Substitutions in a Minibinder Against a Mycobacterial Monooxygenase

The starting design is a helical minibinder of 63 residues, and prediction finds no settled way for it to sit on its target, a monooxygenase from Mycobacteriaceae (possibly a single domain of it).

Target sequence: MSIHADRAATVGVVLMKSEEAQAVVEYCRDCDPSITVTDCGTYFLLQSTGDIRIPLPEVAEYLGKPLGLSRFLVVMSTYYGRVQTTDDEFVVTPEVTQFEGVQGAPAR

Starting design: SNEEELLYLMQAMNKAMNPEKLSKEERERLIKYLEEQREKYKDIYPNLAENISFKIEILKAAQ

The predicted pose of the binder on its target:
Amino acid sequence: MSIHADRAATVGVVLMKSEEAQAVVEYCRDCDPSITVTDCGTYFLLQSTGDIRIPLPEVAEYLGKPLGLSRFLVVMSTYYGRVQTTDDEFVVTPEVTQFEGVQGAPAR
Amino acid sequence: SNEEELLYLMQAMNKAMNPEKLSKEERERLIKYLEEQREKYKDIYPNLAENISFKIEILKAAQ
Repeated sequence: MSIHADRAATVGVVLMKSEEAQAVVEYCRDCDPSITVTDCGTYFLLQSTGDIRIPLPEVAEYLGKPLGLSRFLVVMSTYYGRVQTTDDEFVVTPEVTQFEGVQGAPAR
Repeated sequence: SNEEELLYLMQAMNKAMNPEKLSKEERERLIKYLEEQREKYKDIYPNLAENISFKIEILKAAQ
């Protein structure tokens, strides 16, 4: 169990505790275990080395009522990565610098 | 739309987390924008307004 401290490869989402955030955490635990969830007292921290993808209709099943993008965004305190959203999905992907020609590296 | 406004605010707060990547003028514009947004939401979403305040402090500290 090594520490994956490479922040350039990590995406993160911080959710203030709320019924919406709890529903997101329950969704992640059941449906996407690649997302690491840490309970930080007043907030949850979600982290991944790949994308964090939060499909709002699926989270709504855990919430017991509809969950729109606006309500999700209000609960989110901050994020790290690149955001892409639609009406149904919030996505954060890693920031990638390989296209600058630094060596970094990409990917395969 | 309300969603577009919230997304823009979220992206602005994320820029505040890396103030060294912003020019002085960009930080000043961002502070003014965030102060307006904090006022807009302080009674509707107080947790959001508190988070905006934290981002403003980060930006002001970089001045």

All structures and binding outcomes here are computed, not measured. Each step alters the parent, meaning the best binder design so far, and is compared with it.

1. Problem: Assess whether Leu48→Phe + Lys55→His damages predicted binding. Solution: It doesn't; predicted binding improves, and this becomes the parent. The binder now takes a defined position, with two residues of its third helix at the interface: Phe48 rests on target Val74, and His55 grazes target Ser77 and Thr78. A broader hydrophobic side chain plausibly suits the valine, but neither substitution can be credited alone.

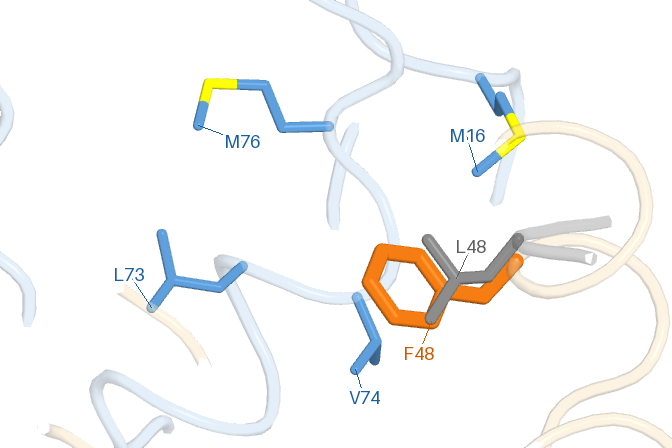
Leu48→Phe near target Met16, Leu73, Val74 and Met76, with the old side chain gray, the new one orange and target residues blue. Only one of the repeated predictions is pictured each time, with dashes for its possible hydrogen bonds; the text goes by what most predictions agree on, which may be fewer bonds.

2. Problem: Does Leu6→Gln + Met17→Leu leave modelled binding better or worse? Solution: Much worse, so the parent stays. In the first helix, Leu6 lies against target Ser70, Leu73 and Val74, while Met17 only brushes target Thr78. The variant has no reliable placement. A polar amide on that largely hydrophobic patch is the likelier cause.

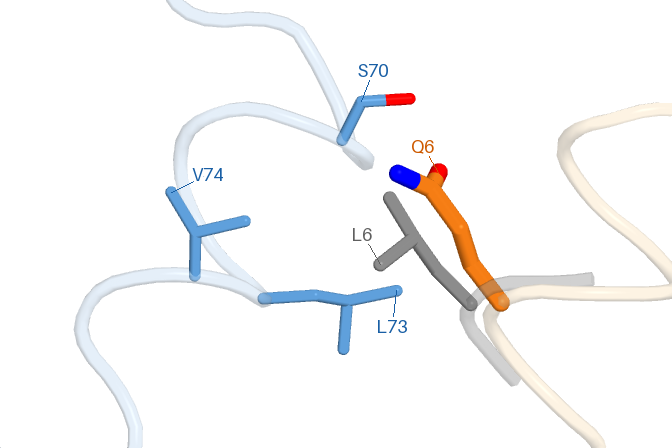
Leu6→Gln, overlaid on the parent's pose, with target Ser70, Leu73 and Val74.

3. Problem: Is the Ser53→Ala variant predicted to be a stronger binder? Solution: No, it is expected to bind about as well, and is not kept. Neither side chain at this third-helix position makes lasting contact with the target, so the lost hydroxyl probably matters little.

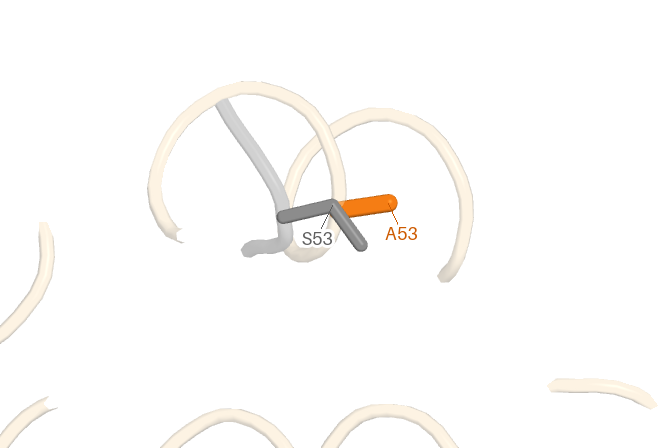
Ser53→Ala, with no target residue near enough to draw.

4. Problem: For predicted binding, is Tyr45→Met an upgrade or a downgrade? Solution: A large downgrade, and it is discarded. Tyr45, in a binder loop, joins Phe48 in covering target Val74. With methionine, the docking becomes uncertain. A flexible chain may be a poor replacement for the rigid ring and its hydroxyl.

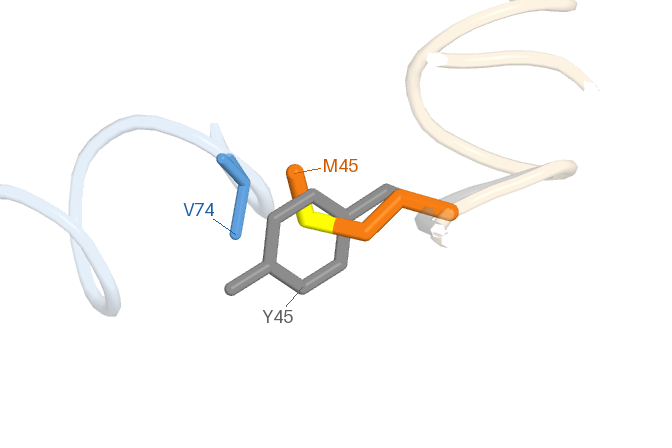
Tyr45→Met, overlaid on the parent's pose, with target Val74.

5. Problem: Does Met10→Val + Asn47→Gln render the binder less effective in the model? Solution: Yes, less effective, and the parent stands. Met10 reaches from the first helix to target Leu73, Met76 and Tyr79, and Asn47 in the third helix skims target Met16. One side chain shrinks and the other lengthens, and with no dependable complex, their effects cannot be separated.

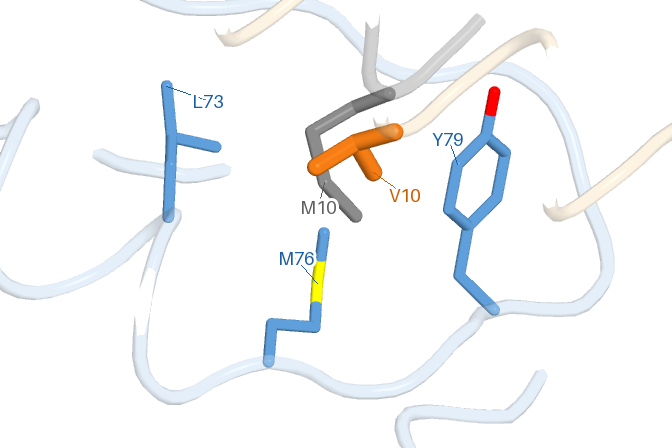
Met10→Val with target Leu73, Met76 and Tyr79.

6. Problem: Is the Asn2→Val variant expected to bind less well than the parent? Solution: No, comparable binding is predicted, and the parent is retained. Asn2, in the binder's opening loop, hydrogen-bonds to target Ser70, which valine merely grazes. Binder Met10 also loses touch with target Leu73. The hydrogen bond appears dispensable, perhaps because water can replace it.

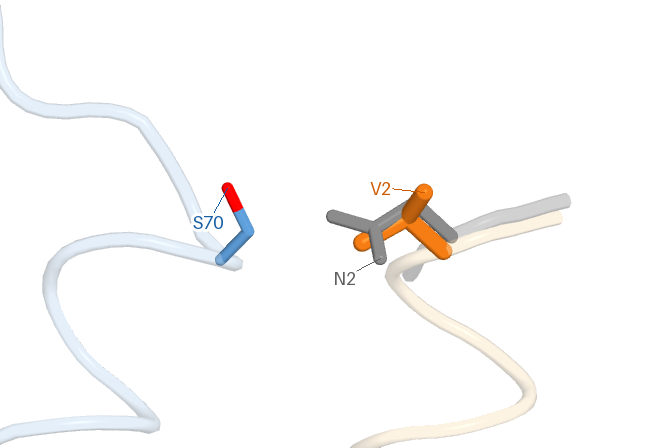
Asn2→Val with target Ser70.

7. Problem: Assess whether His55→Leu damages predicted binding. Solution: It does; predicted binding suffers badly, and histidine stays. His55 only lightly touches target Ser77 and Thr78, yet leucine leaves the binder without a clear position. These polar strand residues may favor a neighbor that can form hydrogen bonds.

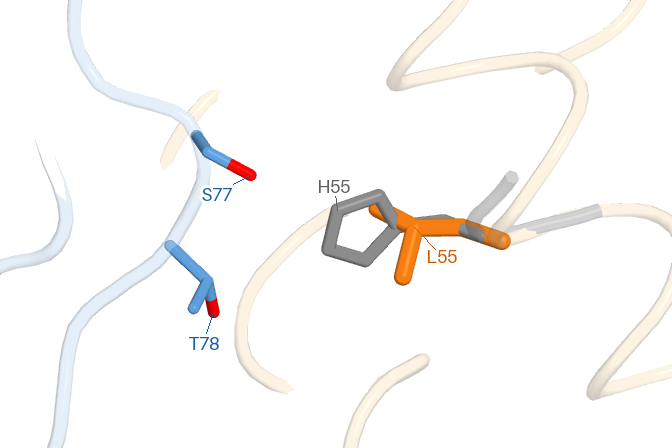
His55→Leu, overlaid on the parent's pose, with target Ser77 and Thr78.

8. Problem: Does Leu7→Tyr + Asn47→Ser leave modelled binding better or worse? Solution: Much worse, and both are dropped. Leu7, in the first helix, nestles against target Leu69 and Leu73, whereas Asn47 hardly meets target Met16. No trustworthy arrangement remains. Tyrosine may be too large or polar beside the leucines, though the serine could contribute.

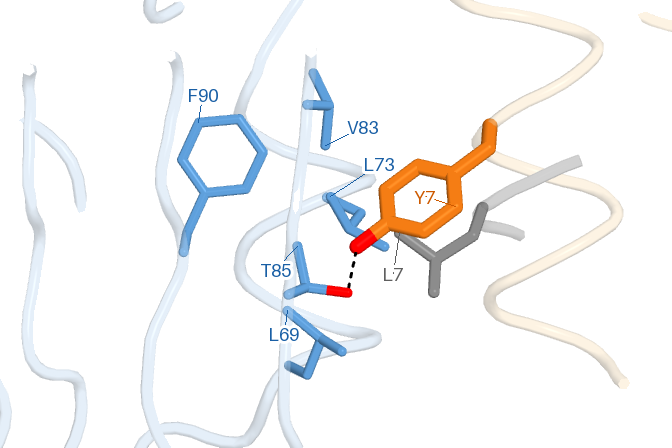
Leu7→Tyr with target Leu69, Leu73, Val83, Thr85 and Phe90.

9. Problem: Is the Tyr45→Phe + Asn51→Ser variant predicted to be a stronger binder? Solution: No, it is predicted to be far weaker, and is set aside. Tyr45 covers target Val74. Asn51, in the third helix, lies against target Met16 and Ser77 and makes hydrogen bonds to that serine, including its backbone. The variant fails to settle. Serine may be too short to make those bonds, but the missing tyrosine hydroxyl could also matter.

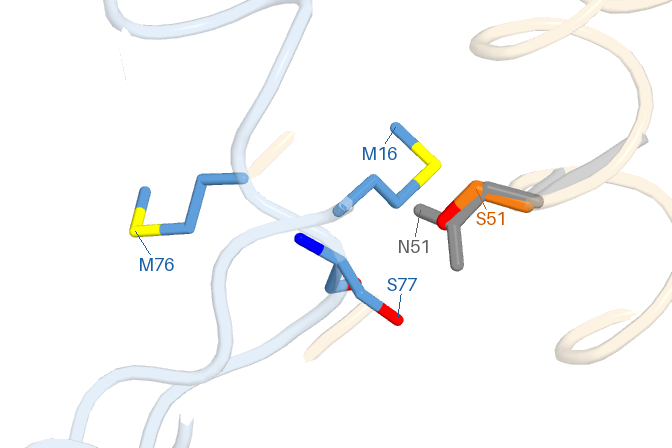
Asn51→Ser, overlaid on the parent's pose, with target Met16, Met76 and Ser77.

10. Problem: For predicted binding, is Met10→Phe an upgrade or a downgrade? Solution: A steep downgrade, so the parent remains. Methionine fits among target Leu73, Met76 and Tyr79, but phenylalanine yields no convincing complex. Both are hydrophobic, which suggests that the ring is too bulky for this space.

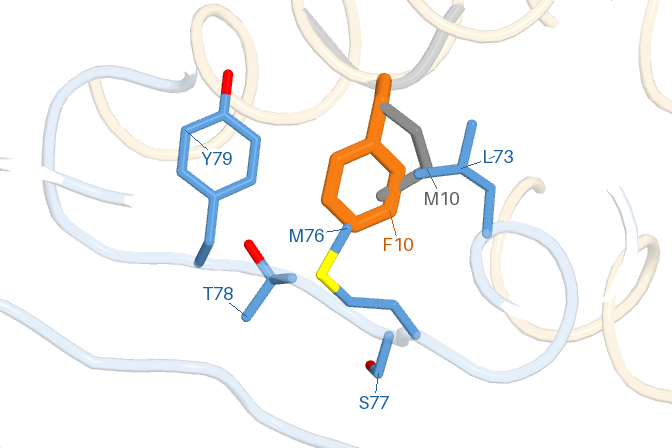
Met10→Phe, overlaid on the parent's pose, with target Leu73, Met76 and Tyr79.

11. Problem: Does Leu7→Glu + Asn51→Tyr render the binder less effective in the model? Solution: Yes, far less effective, and neither is kept. Glutamate brings a charge to where Leu7 meets target Leu69 and Leu73, while tyrosine replaces the small amide bonded to target Ser77. Either could explain why the binder no longer docks reliably.

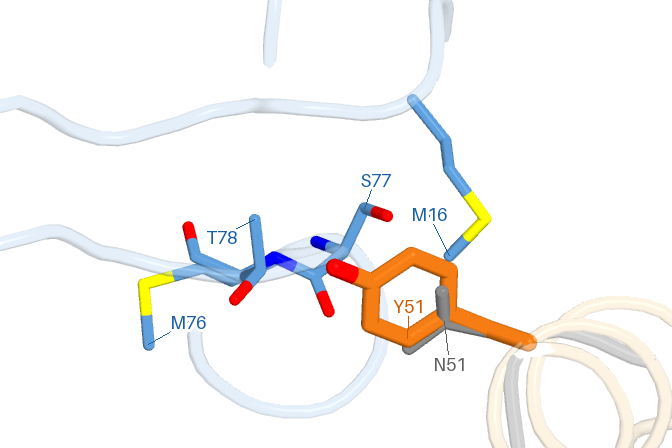
Asn51→Tyr, overlaid on the parent's pose, with target Met16, Met76, Ser77 and Thr78.

12. Problem: Is the Glu3→Asp + His55→Arg variant expected to bind less well than the parent? Solution: Yes, much weaker binding is predicted, and the parent holds. Glu3, early in the first helix, leans on target Leu69, and His55 borders target Ser77 and Thr78. The variant's placement is unresolved. Aspartate offers less nonpolar surface to the leucine, and arginine may be too long for its site, so the blame is unclear.

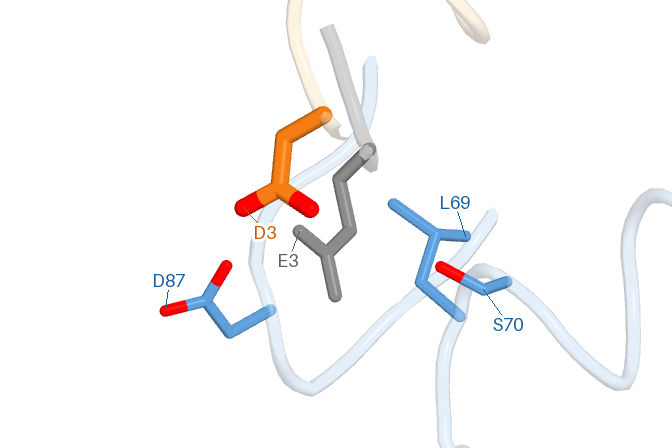
Glu3→Asp, overlaid on the parent's pose, with target Leu69, Ser70 and Asp87.

13. Problem: Assess whether Leu7→His damages predicted binding. Solution: It does, severely, and leucine stays. This substitution alone turns a binder seated on target Leu69 and Leu73 into one with no firm position. Together with the tyrosine and glutamate variants, it suggests that this spot needs a nonpolar side chain.

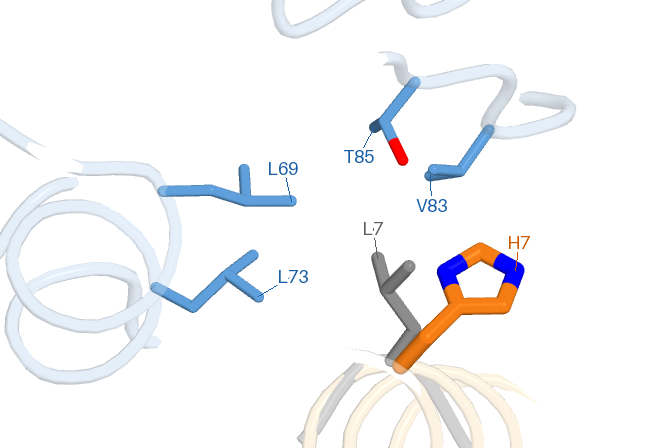
Leu7→His, overlaid on the parent's pose, with target Leu69, Leu73, Val83 and Thr85.

14. Problem: Does Glu3→Pro + Met10→Val leave modelled binding better or worse? Solution: Much better, and this is the new parent. Pro3 keeps the contact with target Leu69, without a charge, and proline often suits the start of a helix. Val10 holds target Leu73 and Tyr79 but not Met76, and binder Leu7 slips off target Leu73. The thinner contacts do not explain the gain. The same valine appears in the unsuccessful step 5, so the difference likely lies with its partner: Pro3 here, Gln47 there.

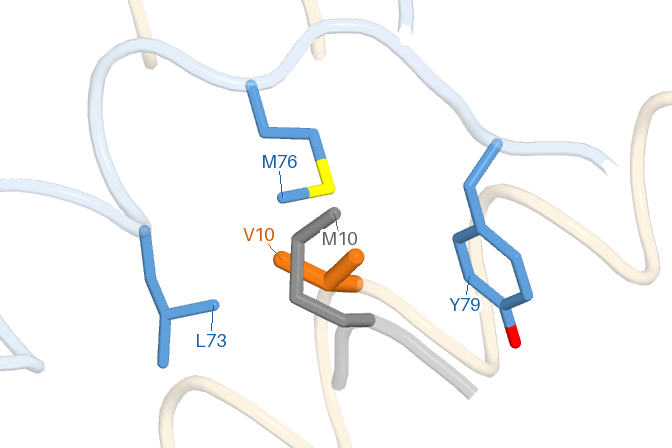
Met10→Val with target Leu73, Met76 and Tyr79.

15. Problem: Is the Pro3→Glu + Phe48→Leu variant predicted to be a stronger binder? Solution: No, it is predicted to be far weaker, and both reversions are rejected. Glu3 still meets target Leu69, but Leu48 only brushes target Met16 and Val74, where phenylalanine sat firmly on the valine. Binder Asn2 regains its hydrogen bond to target Ser70 without making up the loss. Proline, phenylalanine or both appear important.

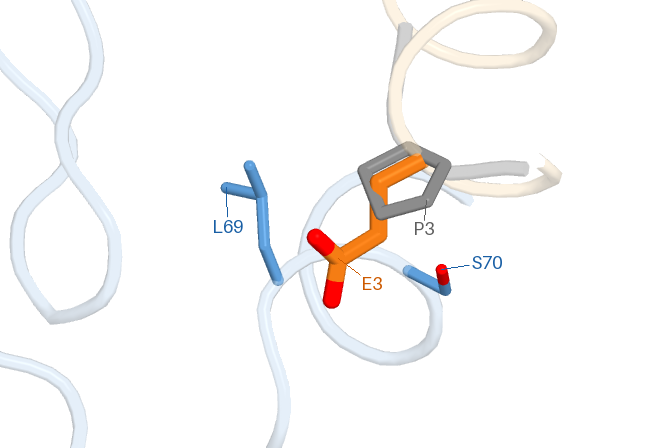
Pro3→Glu with target Leu69 and Ser70.

16. Problem: For predicted binding, is Asn14→Tyr + Asn51→Tyr an upgrade or a downgrade? Solution: A major downgrade, leaving the parent unchanged. Asn14, in the first helix, rests against target Tyr79, and Asn51 bonds to target Ser77. With two large rings in their place, no stable docking emerges. Crowding along the target strand is plausible, though neither change is tested alone.

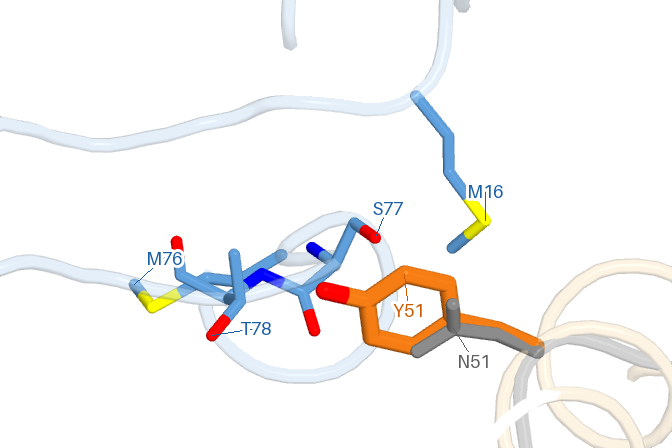
Asn51→Tyr, overlaid on the parent's pose, with target Met16, Met76, Ser77 and Thr78.

17. Problem: Does Met13→Lys render the binder less effective in the model? Solution: No, more effective, and it becomes the parent. Met13, in the first helix, has no persistent target contact, whereas lysine hydrogen-bonds to the backbone of target Met76. Its long chain and terminal amine are well suited to reaching a backbone carbonyl, which likely helps. Meanwhile, binder His55 gains a hydrogen bond to the backbone of target Ser77, and binder Asn51 loses one.

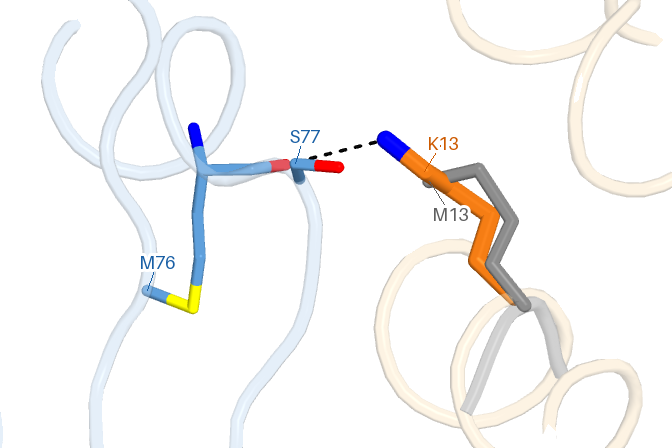
Met13→Lys with target Met76 and Ser77.

18. Problem: Is the Gln11→Glu + Ile44→Glu variant expected to bind less well than the parent? Solution: No, comparable binding is predicted, and the pair is not adopted. Position 11, in the first helix, skims target Tyr79 with either side chain, and position 44, in the second, stays clear of the target. The new charges probably remain exposed to water.

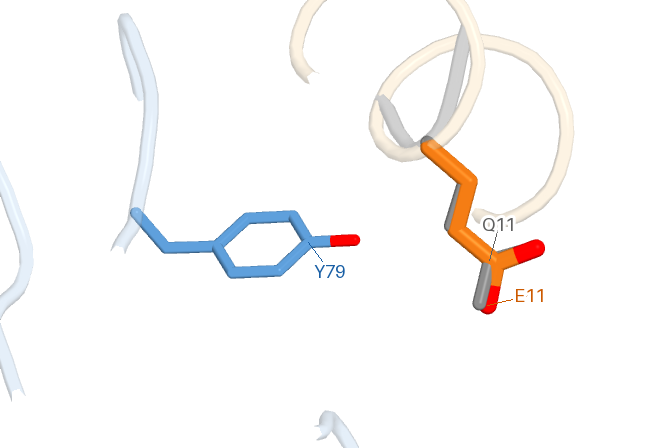
Gln11→Glu with target Tyr79.

19. Problem: Assess whether Leu9→Val + Ile44→Glu damages predicted binding. Solution: It doesn't; predicted binding improves, and both are kept. Neither position 9, in the first helix, nor position 44 steadily contacts the target before or after. However, binder Leu7 regains target Leu73, and binder Lys13 now lies against target Ser77. A shift in how the first helix sits may be responsible. Step 18 hints that valine matters more, but does not isolate it.

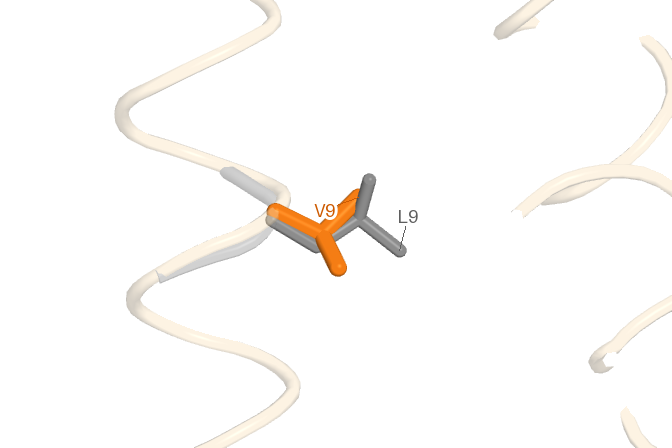
Leu9→Val, with no target residue near enough to draw.

The best design comes from step 19 and carries Glu3→Pro + Leu9→Val + Met10→Val + Met13→Lys + Ile44→Glu + Leu48→Phe + Lys55→His. It is predicted to bind far better than the start, through a confidently modelled interface.

Final design: SNPEELLYVVQAKNKAMNPEKLSKEERERLIKYLEEQREKYKDEYPNFAENISFHIEILKAAQ

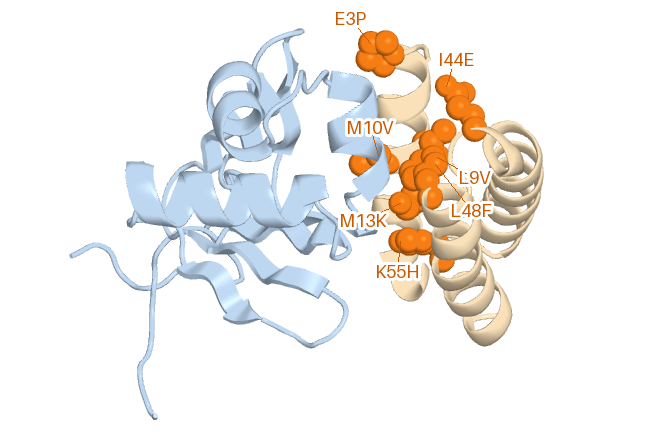
The final complex, with the target pale blue, the binder pale orange and side chains that differ from the start as orange spheres.

The predictions favor a binder that covers the target's hydrophobic helix with nonpolar surface. In the final model, binder Pro3 meets target Leu69; Leu6 meets target Ser70, Leu73 and Val74; Leu7 meets target Leu73 and Thr85; and Val10 meets target Leu73, Met76 and Tyr79. The binder's aromatic Tyr45 and Phe48 share target Val74.

Along the adjoining target loop and strand, they favor hydrogen-bonding side chains. Binder Lys13 reaches the backbone of target Met76, Asn14 bonds to target Thr78 beside Tyr79, and Asn51 and His55 bond to target Ser77 and its backbone, respectively.

Single substitutions argue against histidine at binder position 7, a bulky ring at 10, methionine at 45 and leucine at 55. Paired substitutions warn, less conclusively, against polarity at 6, large rings at 14 and 51, and shortening Asn51. Binder positions 2, 11, 44 and 53 appear tolerant of the changes tried.